Successive mutations in a nanobody against a DUF4192 family protein

The target was a DUF4192 family protein from Tessaracoccus antarcticus.

Target sequence: MLLSRHVACDDQPGSDPTELALLLQDEELFGEVLAQLSTSSAERLRPRLAAARRVSDDTVAPNVLALLVLACWLDGEGAQQSDCLGQLESLDPCHPLMPLLVAMHHKAAPPGIWDL

Starting nanobody, numbered sequentially from its first residue: QVQLVESGGGSVQAGGSLRLSCVASGDILSIKNMGWFRQAPGKEREGVAALNTVFDVTYYADSVKGRFTVSLDNAKNTVYLQMNSLKPEDTALYYCAASTRWPLHPLKPSKYDYWGQGTQVTVSA

Structure prediction before any mutation:
């Protein structure tokens, strides 16, 4: 479907950041990307989400940022994780994932628990 | 396969308290969220309270905030709903539910895969 090129394995180029950012505004497609995030997929998905963030305006950015915070946590990018969480808090402090993302940050939880 | 068994329902006067329990069994390690839902006659099923089993993050419907508390006892694989200051409008069939996914909306019934049989709560004026 439309998401396949955005979540595909690393050897498949073609993820368009603008397309990804816009697709994440659809609740079902957001949930599918969320379901694909794991400690094994974060290495390929984090850069795609970061590119999507860079092309996002303030109305589009919160959903991209929410997934990017999670991807950074899974990929071990603590500095980027903290920065993205701060941006999300500024833009949409009531984002549905905010309670989970804040809890992961405060507890310094190891990313492996996501995959259990 | 996850099995959920509720208990603790009953009748109580307004202002009273009840504690519901839900024992989970089967493939419980796959559970990411557990929640309590309720359905009054002629109404759609609605989310009441939920928690994420990994981070213990809790969620509440606005109508129950400050009155209801959801908690988890991992040793007993049991989720509880403590209901205080009960009102007649809390009268409903209460369901325990579990999801094996990380739901964006933890209080939406459509995000839950496994359901208990329900336990009746009746609050008289």
């Amino acid at each position: 479907m439309l998401l396949s090129r955005h979540v595909a394995c690393d050897d498949q180029p073609g993820s368009d950041p603008t397309e990804l950012a816009l697709l994440l505004q659809d609740e079902e497609l957001f949930g599918e990307v969320l379901a694909q995030l794991s400690t094994s997929s974060a290495e390929r998905l984090r850069p795609r989400l970061a590119a999507a963030r860079r092309v996002s305006d303030d109305t589009v950015a919160p959903n991209v940022l929410a997934l990017l915070v999670l991807a950074c946590w899974l990929d071990g990018e603590g500095a980027q994780q903290s920065d993205c969480l701060g941006q999300l808090e500024s833009l949409d402090p009531c984002h549905p994932l905010m309670p989970l993302l804040v809890a992961m940050h405060h507890k310094a939880a190891p990313p492996g628990i996501w995959d259990l | 396969q996850v099995q959920l068994v509720e208990s603790g329902g009953g009748s109580v006067q307004a202002g009273g308290s009840l504690r519901l329990s839900c024992v989970a069994s089967g493939d419980i390690l796959s559970i990411k969220n557990m929640g309590w839902f309720r359905q009054a006659p002629g109404k759609e099923r609605e989310g009441v309270a939920a928690l994420n089993t990994v981070f213990d993050v809790t969620y509440y419907a606005d109508s129950v905030k400050g009155r209801f508390t959801v908690s988890l006892d991992n040793a007993k694989n049991t989720v509880y709903l403590q209901m205080n200051s009960l009102k007649p409008e809390d009268t409903a069939l209460y369901y325990c539910a579990a999801s094996t996914r990380w739901p964006l909306h933890p209080l939406k019934p459509s995000k839950y895969d496994y359901w208990g049989q329900g336990t009746q709560v009746t609050v008289s004026a």

All structures and all statements about binding in this text come from computation; none was measured in an experiment.

1. The first round combined Phe55Gln and Tyr59Phe, both in CDR2 of the binder. The mutant was predicted to bind far more weakly, so the starting sequence remained the working design. Binder Phe55 had sat among target Trp73, Leu100, Met104, Ala109 and Ile113, with its backbone hydrogen-bonded to Lys107, while binder Tyr59 lay against target Pro99. The mutant gave no reliable placement for either residue. Glutamine's polarity probably suited those mostly apolar neighbours poorly.

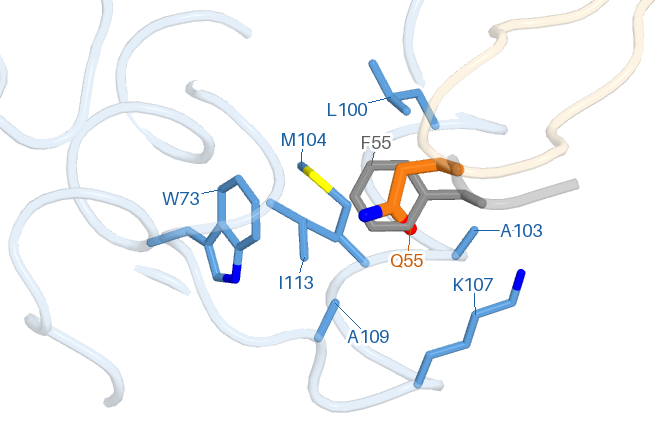
Close-up of Phe55Gln near target Trp73, Leu100, Met104 and Ile113, with the old side chain in gray, the new one in orange and target residues in blue. Only one of the repeated predictions is pictured each time, with dashes for its possible hydrogen bonds; the text goes by what most predictions agree on, which may be fewer bonds.

2. Trp102Leu and His105Leu, both in CDR3, were made together. Predicted binding was essentially unchanged, and the working design was kept. Binder Trp102 had contacted target Leu100 and Trp114; Leu102 held both and added Leu34. Binder His105 had hydrogen-bonded to target Glu27 and touched Pro96, and Leu105 kept the contacts but not the hydrogen bond. A new salt bridge from binder Lys111 to target Glu27 may have offset that loss.

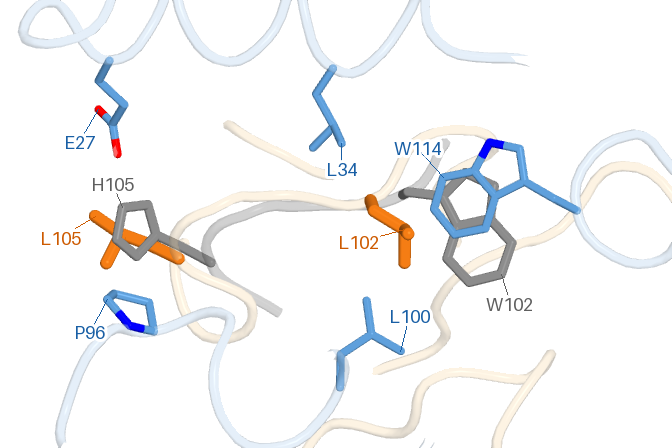
Close-up of Trp102Leu and His105Leu with target Glu27, Leu34, Pro96, Leu100 and Trp114.

3. In CDR1, the mutations were Leu29Met and Lys32Ile. The pair was expected to be a weaker binder, and the working design stood. Binder Leu29 had no steady contact with the target, but the side chain of binder Lys32 had hydrogen-bonded to the backbone of target Leu116. Isoleucine cannot form such a bond, which is a likely reason for the decline, although the mutant's own interface was not modelled with confidence.

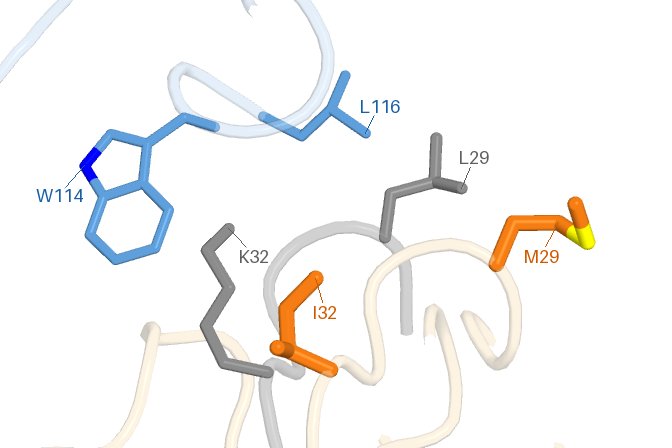
Close-up of Lys32Ile and Leu29Met with target Trp114 and Leu116.

4. Tyr59Leu in CDR2 was joined to Trp102Met in CDR3. The modelled interface deteriorated, and neither mutation was carried forward. Binder Tyr59 had rested on target Pro99, and binder Trp102 on target Leu100 and Trp114; neither replacement could be placed dependably. Both mutations removed an aromatic ring, which may have mattered, but the round could not show which loss counted.

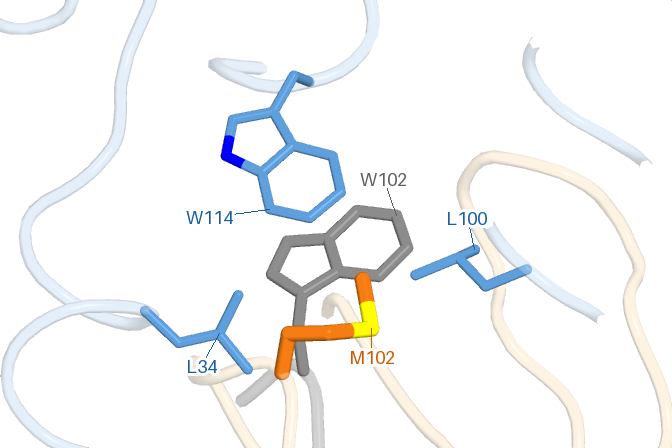
Close-up of Trp102Met with target Leu34, Leu100 and Trp114.

5. Three mutations followed: Phe55Tyr in CDR2, with Trp102Pro and His105Lys in CDR3. Together they were expected to hurt binding badly, so the working design did not change. They replaced the binder residues facing the target's Trp73–Leu100–Ile113 cluster, its Trp114 and its Glu27, respectively, and no trustworthy arrangement emerged for the new side chains. One plausible factor was the hydroxyl that tyrosine brought among the largely apolar neighbours of position 55.

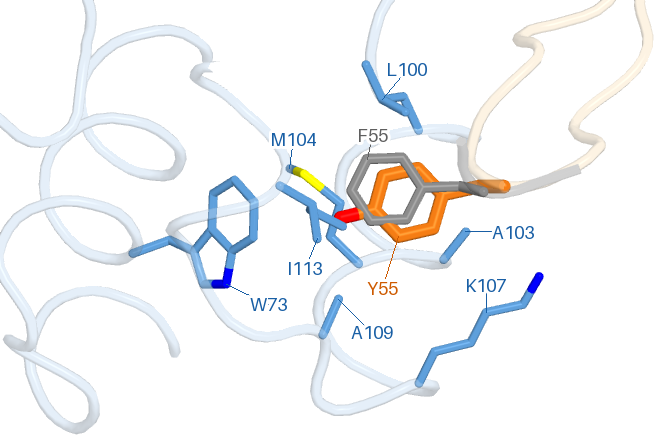
Close-up of Phe55Tyr with target Trp73, Leu100, Met104, Lys107 and Ile113.

6. Val54Ala and Val57Gly trimmed two CDR2 side chains. Predicted binding was far weaker, and the valines stayed. Binder Val54 had touched target Ile113, and binder Val57 had touched target Pro99. Alanine and glycine offer less apolar surface to such partners, a probable cause of the loss, though the mutant interface itself remained uncertain.

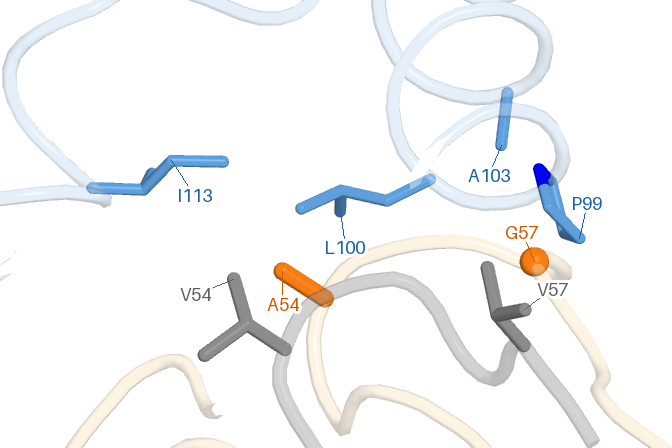
Close-up of Val57Gly and Val54Ala with target Pro99, Leu100 and Ile113.

7. Phe55Tyr was tested again, this time beside Leu104Ala in CDR3. The mutant was predicted to bind far more weakly, and the working design was retained. Besides the Phe55 contacts, the change affected binder Leu104, which had lain against target Phe30, Pro96 and Leu97. Alanine's smaller side chain probably filled that apolar site less well; the model gave no dependable position for either new residue.

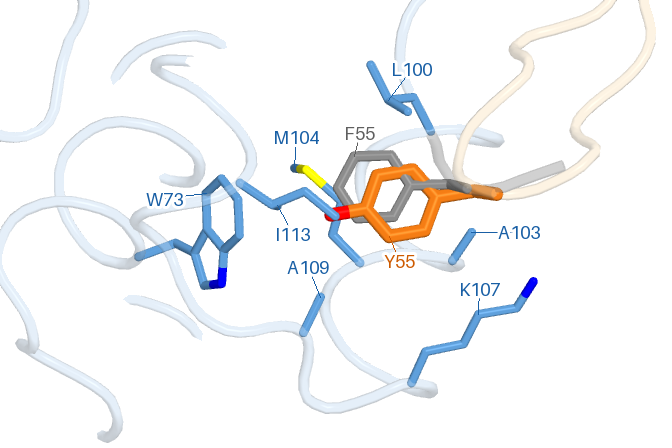
Close-up of Phe55Tyr with target Trp73, Ala103, Met104, Ala109 and Ile113.

8. Trp102Ser and His105Asn changed two CDR3 positions. The modelled interface grew worse, and the mutations were dropped. The original binder tryptophan had met target Leu100 and Trp114, while the histidine had hydrogen-bonded to target Glu27. Serine is small and polar, and so perhaps a poor substitute beside Leu100 and Trp114. The replacement contacts could not be read with confidence.

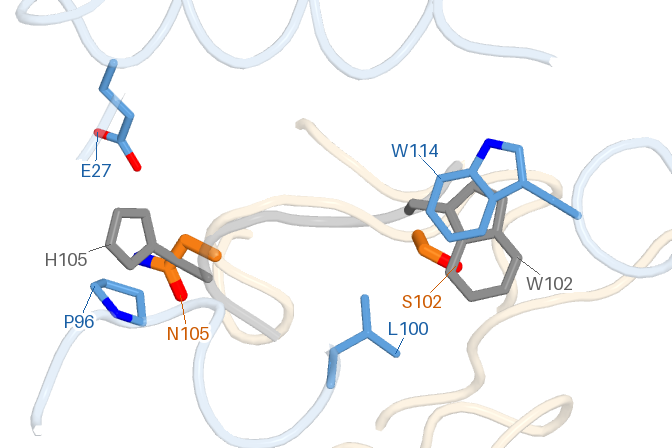
Close-up of Trp102Ser and His105Asn with target Glu27, Pro96, Leu100 and Trp114.

9. Phe55His in CDR2 was paired with Leu104Val in CDR3. A much weaker binder was expected, leaving the working design in place. Both original binder side chains had occupied mainly apolar surroundings, Phe55 near target Trp73 and Ile113 and Leu104 near target Phe30 and Leu97. Histidine is aromatic but more polar than phenylalanine, which may explain part of the drop. Neither new residue settled into a reliable pose.

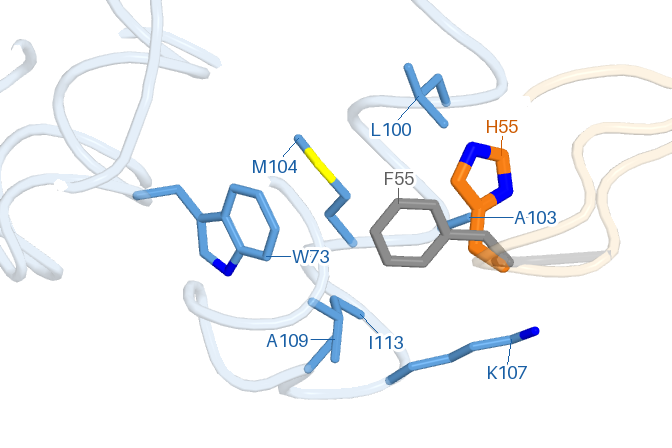
Close-up of Phe55His, laid onto the earlier design's pose, with target Trp73, Leu100, Met104 and Ile113.

10. This round joined Asp56Leu and Tyr59Ala in CDR2 to Leu104Ile in CDR3. Predicted binding was weaker, and the working design persisted. Binder Asp56 had only grazed target Lys107, Tyr59 had covered target Pro99, and Leu104 had contacted target Phe30, Pro96 and Leu97. Leucine removed a negative charge near a lysine, and alanine removed an aromatic ring; either could have contributed, but with no confident mutant interface the causes stayed entangled.

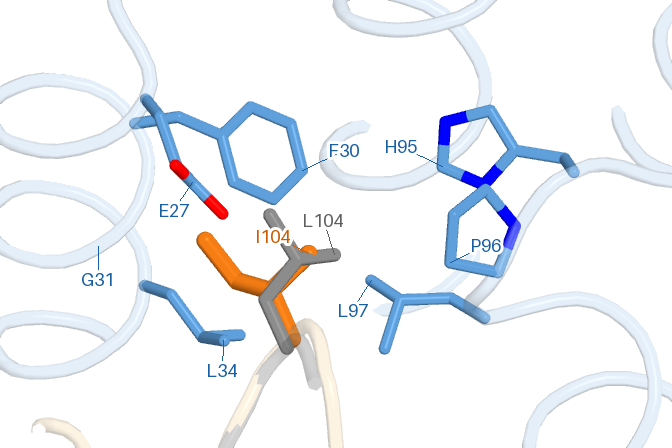
Close-up of Leu104Ile with target Glu27, Phe30, Leu34, Pro96 and Leu97.

11. Tyr59Leu returned in CDR2, now with Trp102Glu in CDR3. The combination was predicted to bind more weakly and was not adopted. It replaced the binder's contacts with target Pro99 and with target Leu100 and Trp114, and the model could not position the substitutes securely. A negatively charged glutamate was probably ill matched to Leu100 and Trp114.

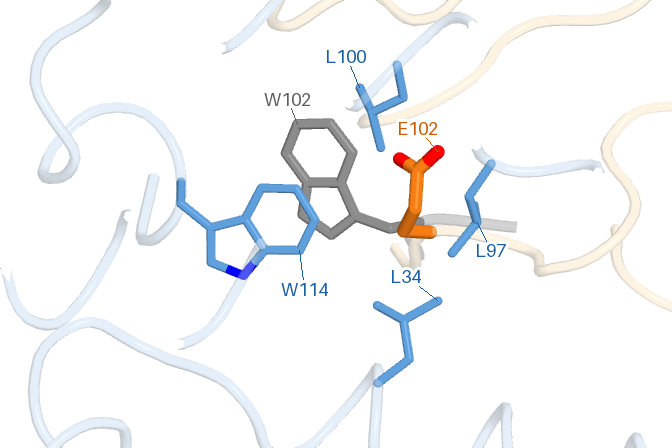
Close-up of Trp102Glu with target Leu34, Leu97, Leu100 and Trp114.

12. Asn52Leu in CDR2 was combined with Trp102Tyr in CDR3. The modelled interface improved, and both mutations entered the working design. Binder Asn52 had merely skimmed target Leu100, whereas Leu52 made firm contact with it, a natural match between apolar side chains. Tyr102 kept target Trp114 but gave up Leu100. Elsewhere, binder Arg101 gained a salt bridge to target Glu32. The two mutations' shares of the gain could not be separated.

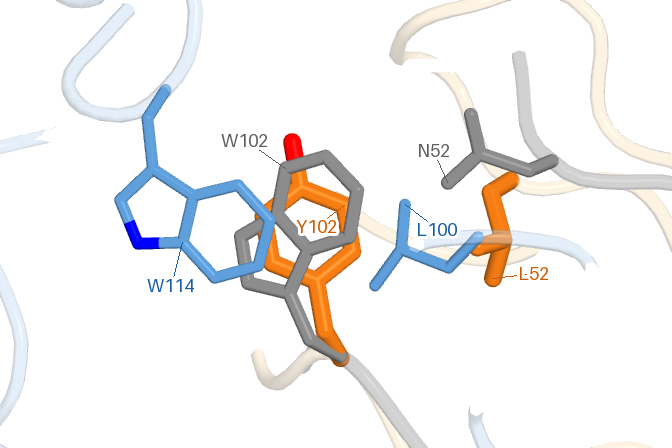
Close-up of Trp102Tyr and Asn52Leu with target Leu100 and Trp114.

13. Asn33Tyr in CDR1 accompanied Ser99Ala and Pro103Val in CDR3. The triple mutant was expected to be a stronger binder and became the working design. Positions 33 and 99 had no steady target contact before or after, and position 103 stayed at the fringe of target Leu34 and Leu97. The side chain of binder Tyr102 gained a hydrogen bond to the backbone of target Trp114, yet binder Val54 and Val57 lost contacts, so the interface did not clearly explain the improvement.

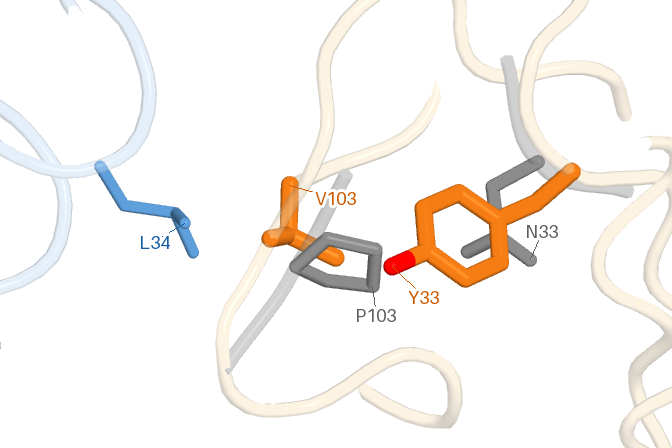
Close-up of Pro103Val and Asn33Tyr with target Leu34.

14. Leu52Ile and Phe55Trp in CDR2 were made with Tyr102Gln in CDR3. Predicted binding was far weaker, and the working design was unchanged. The mutations replaced binder Leu52 on target Leu100, Phe55 amid target Trp73, Met104 and Ile113, and Tyr102 on target Trp114. Tryptophan is bulkier than phenylalanine and may have fitted poorly, but no credible placement was available to test that idea.

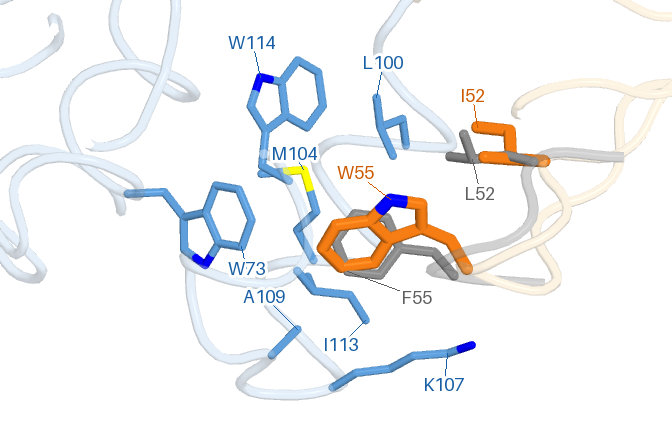
Close-up of Phe55Trp and Leu52Ile with target Trp73, Leu100, Met104, Ile113 and Trp114.

15. Leu52Gln in CDR2 was made with Lys108Arg in CDR3. The pair was predicted to bind far more tightly, and it was carried forward. Binder Gln52 still contacted target Leu100, and Arg108 preserved the salt bridge to target Glu27, as its positive charge would allow. Binder Val54 regained target Ile113, Val57 regained Leu100, and Leu104 reached Glu27. These added contacts may account for some of the gain, but not for which mutation produced it.

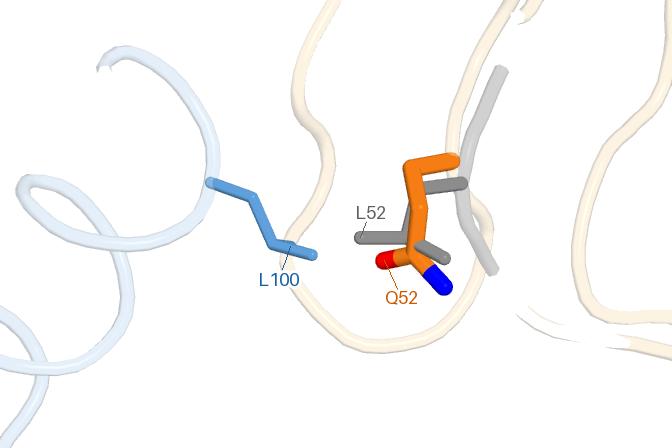
Close-up of Leu52Gln with target Leu100.

16. Tyr33Asn in CDR1 was combined with Tyr102Val and His105Leu in CDR3. The modelled interface deteriorated sharply, and the working design was left as it was. Binder Val102 still touched target Leu34 and Trp114, and Leu105 still touched Pro96, but the hydrogen bonds from Tyr102 to the Trp114 backbone and from His105 to Glu27 disappeared. Valine and leucine side chains cannot make such bonds, a likely part of the loss.

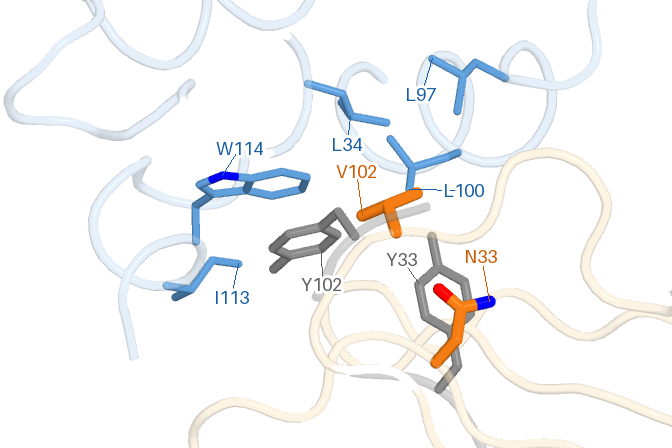
Close-up of Tyr102Val and Tyr33Asn with target Leu34, Leu100, Ile113 and Trp114.

The best design overall was therefore the one from round 15, predicted to bind far more tightly than the start.

Final nanobody: QVQLVESGGGSVQAGGSLRLSCVASGDILSIKYMGWFRQAPGKEREGVAALQTVFDVTYYADSVKGRFTVSLDNAKNTVYLQMNSLKPEDTALYYCAAATRYVLHPLRPSKYDYWGQGTQVTVSA

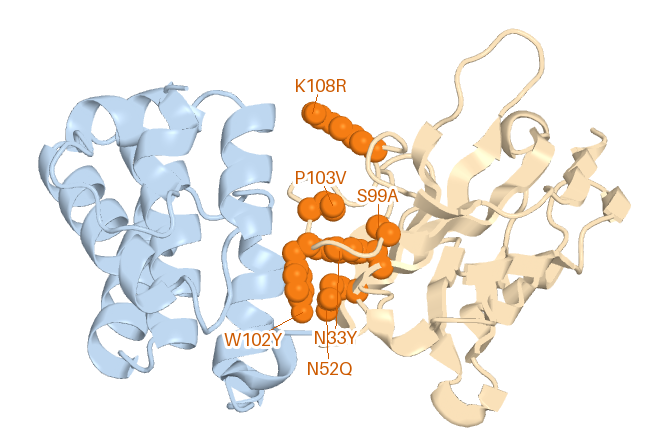
The whole final complex, with the target in pale blue, the binder in pale orange and the side chains that differ from the start as orange spheres.

The predictions favoured a binder with an apolar CDR2 core and CDR3 residues that reach the target's acidic edge. Phenylalanine at 55 was central: it met target Trp73, Leu100, Met104 and Ile113, and every set replacing it, whether with glutamine, tyrosine, histidine or tryptophan, fared far worse, though always alongside other mutations. Val54 and Val57 were best left untrimmed, Tyr59 was best kept against target Pro99, and Leu104 was best kept near Phe30 and Leu97; these lessons, too, rest on combined mutations. Position 52 accepted leucine and then glutamine, so contact with Leu100 did not demand an apolar side chain.

At 102, tyrosine appeared in the best design, contacting target Leu34 and Trp114 and hydrogen-bonding to the latter's backbone. Leucine had been neutral in the starting background, so an aromatic residue was favoured there rather than strictly required. His105 and a positive charge at 108 both served target Glu27, while Lys111 paired with Glu28 and Asp56 with Lys107. Lys32 was also worth keeping. The predictions advise against polar or oversized replacements at 55, shortened valines at 54 and 57, and a negative charge at 102, with the reminder that few of these effects were isolated.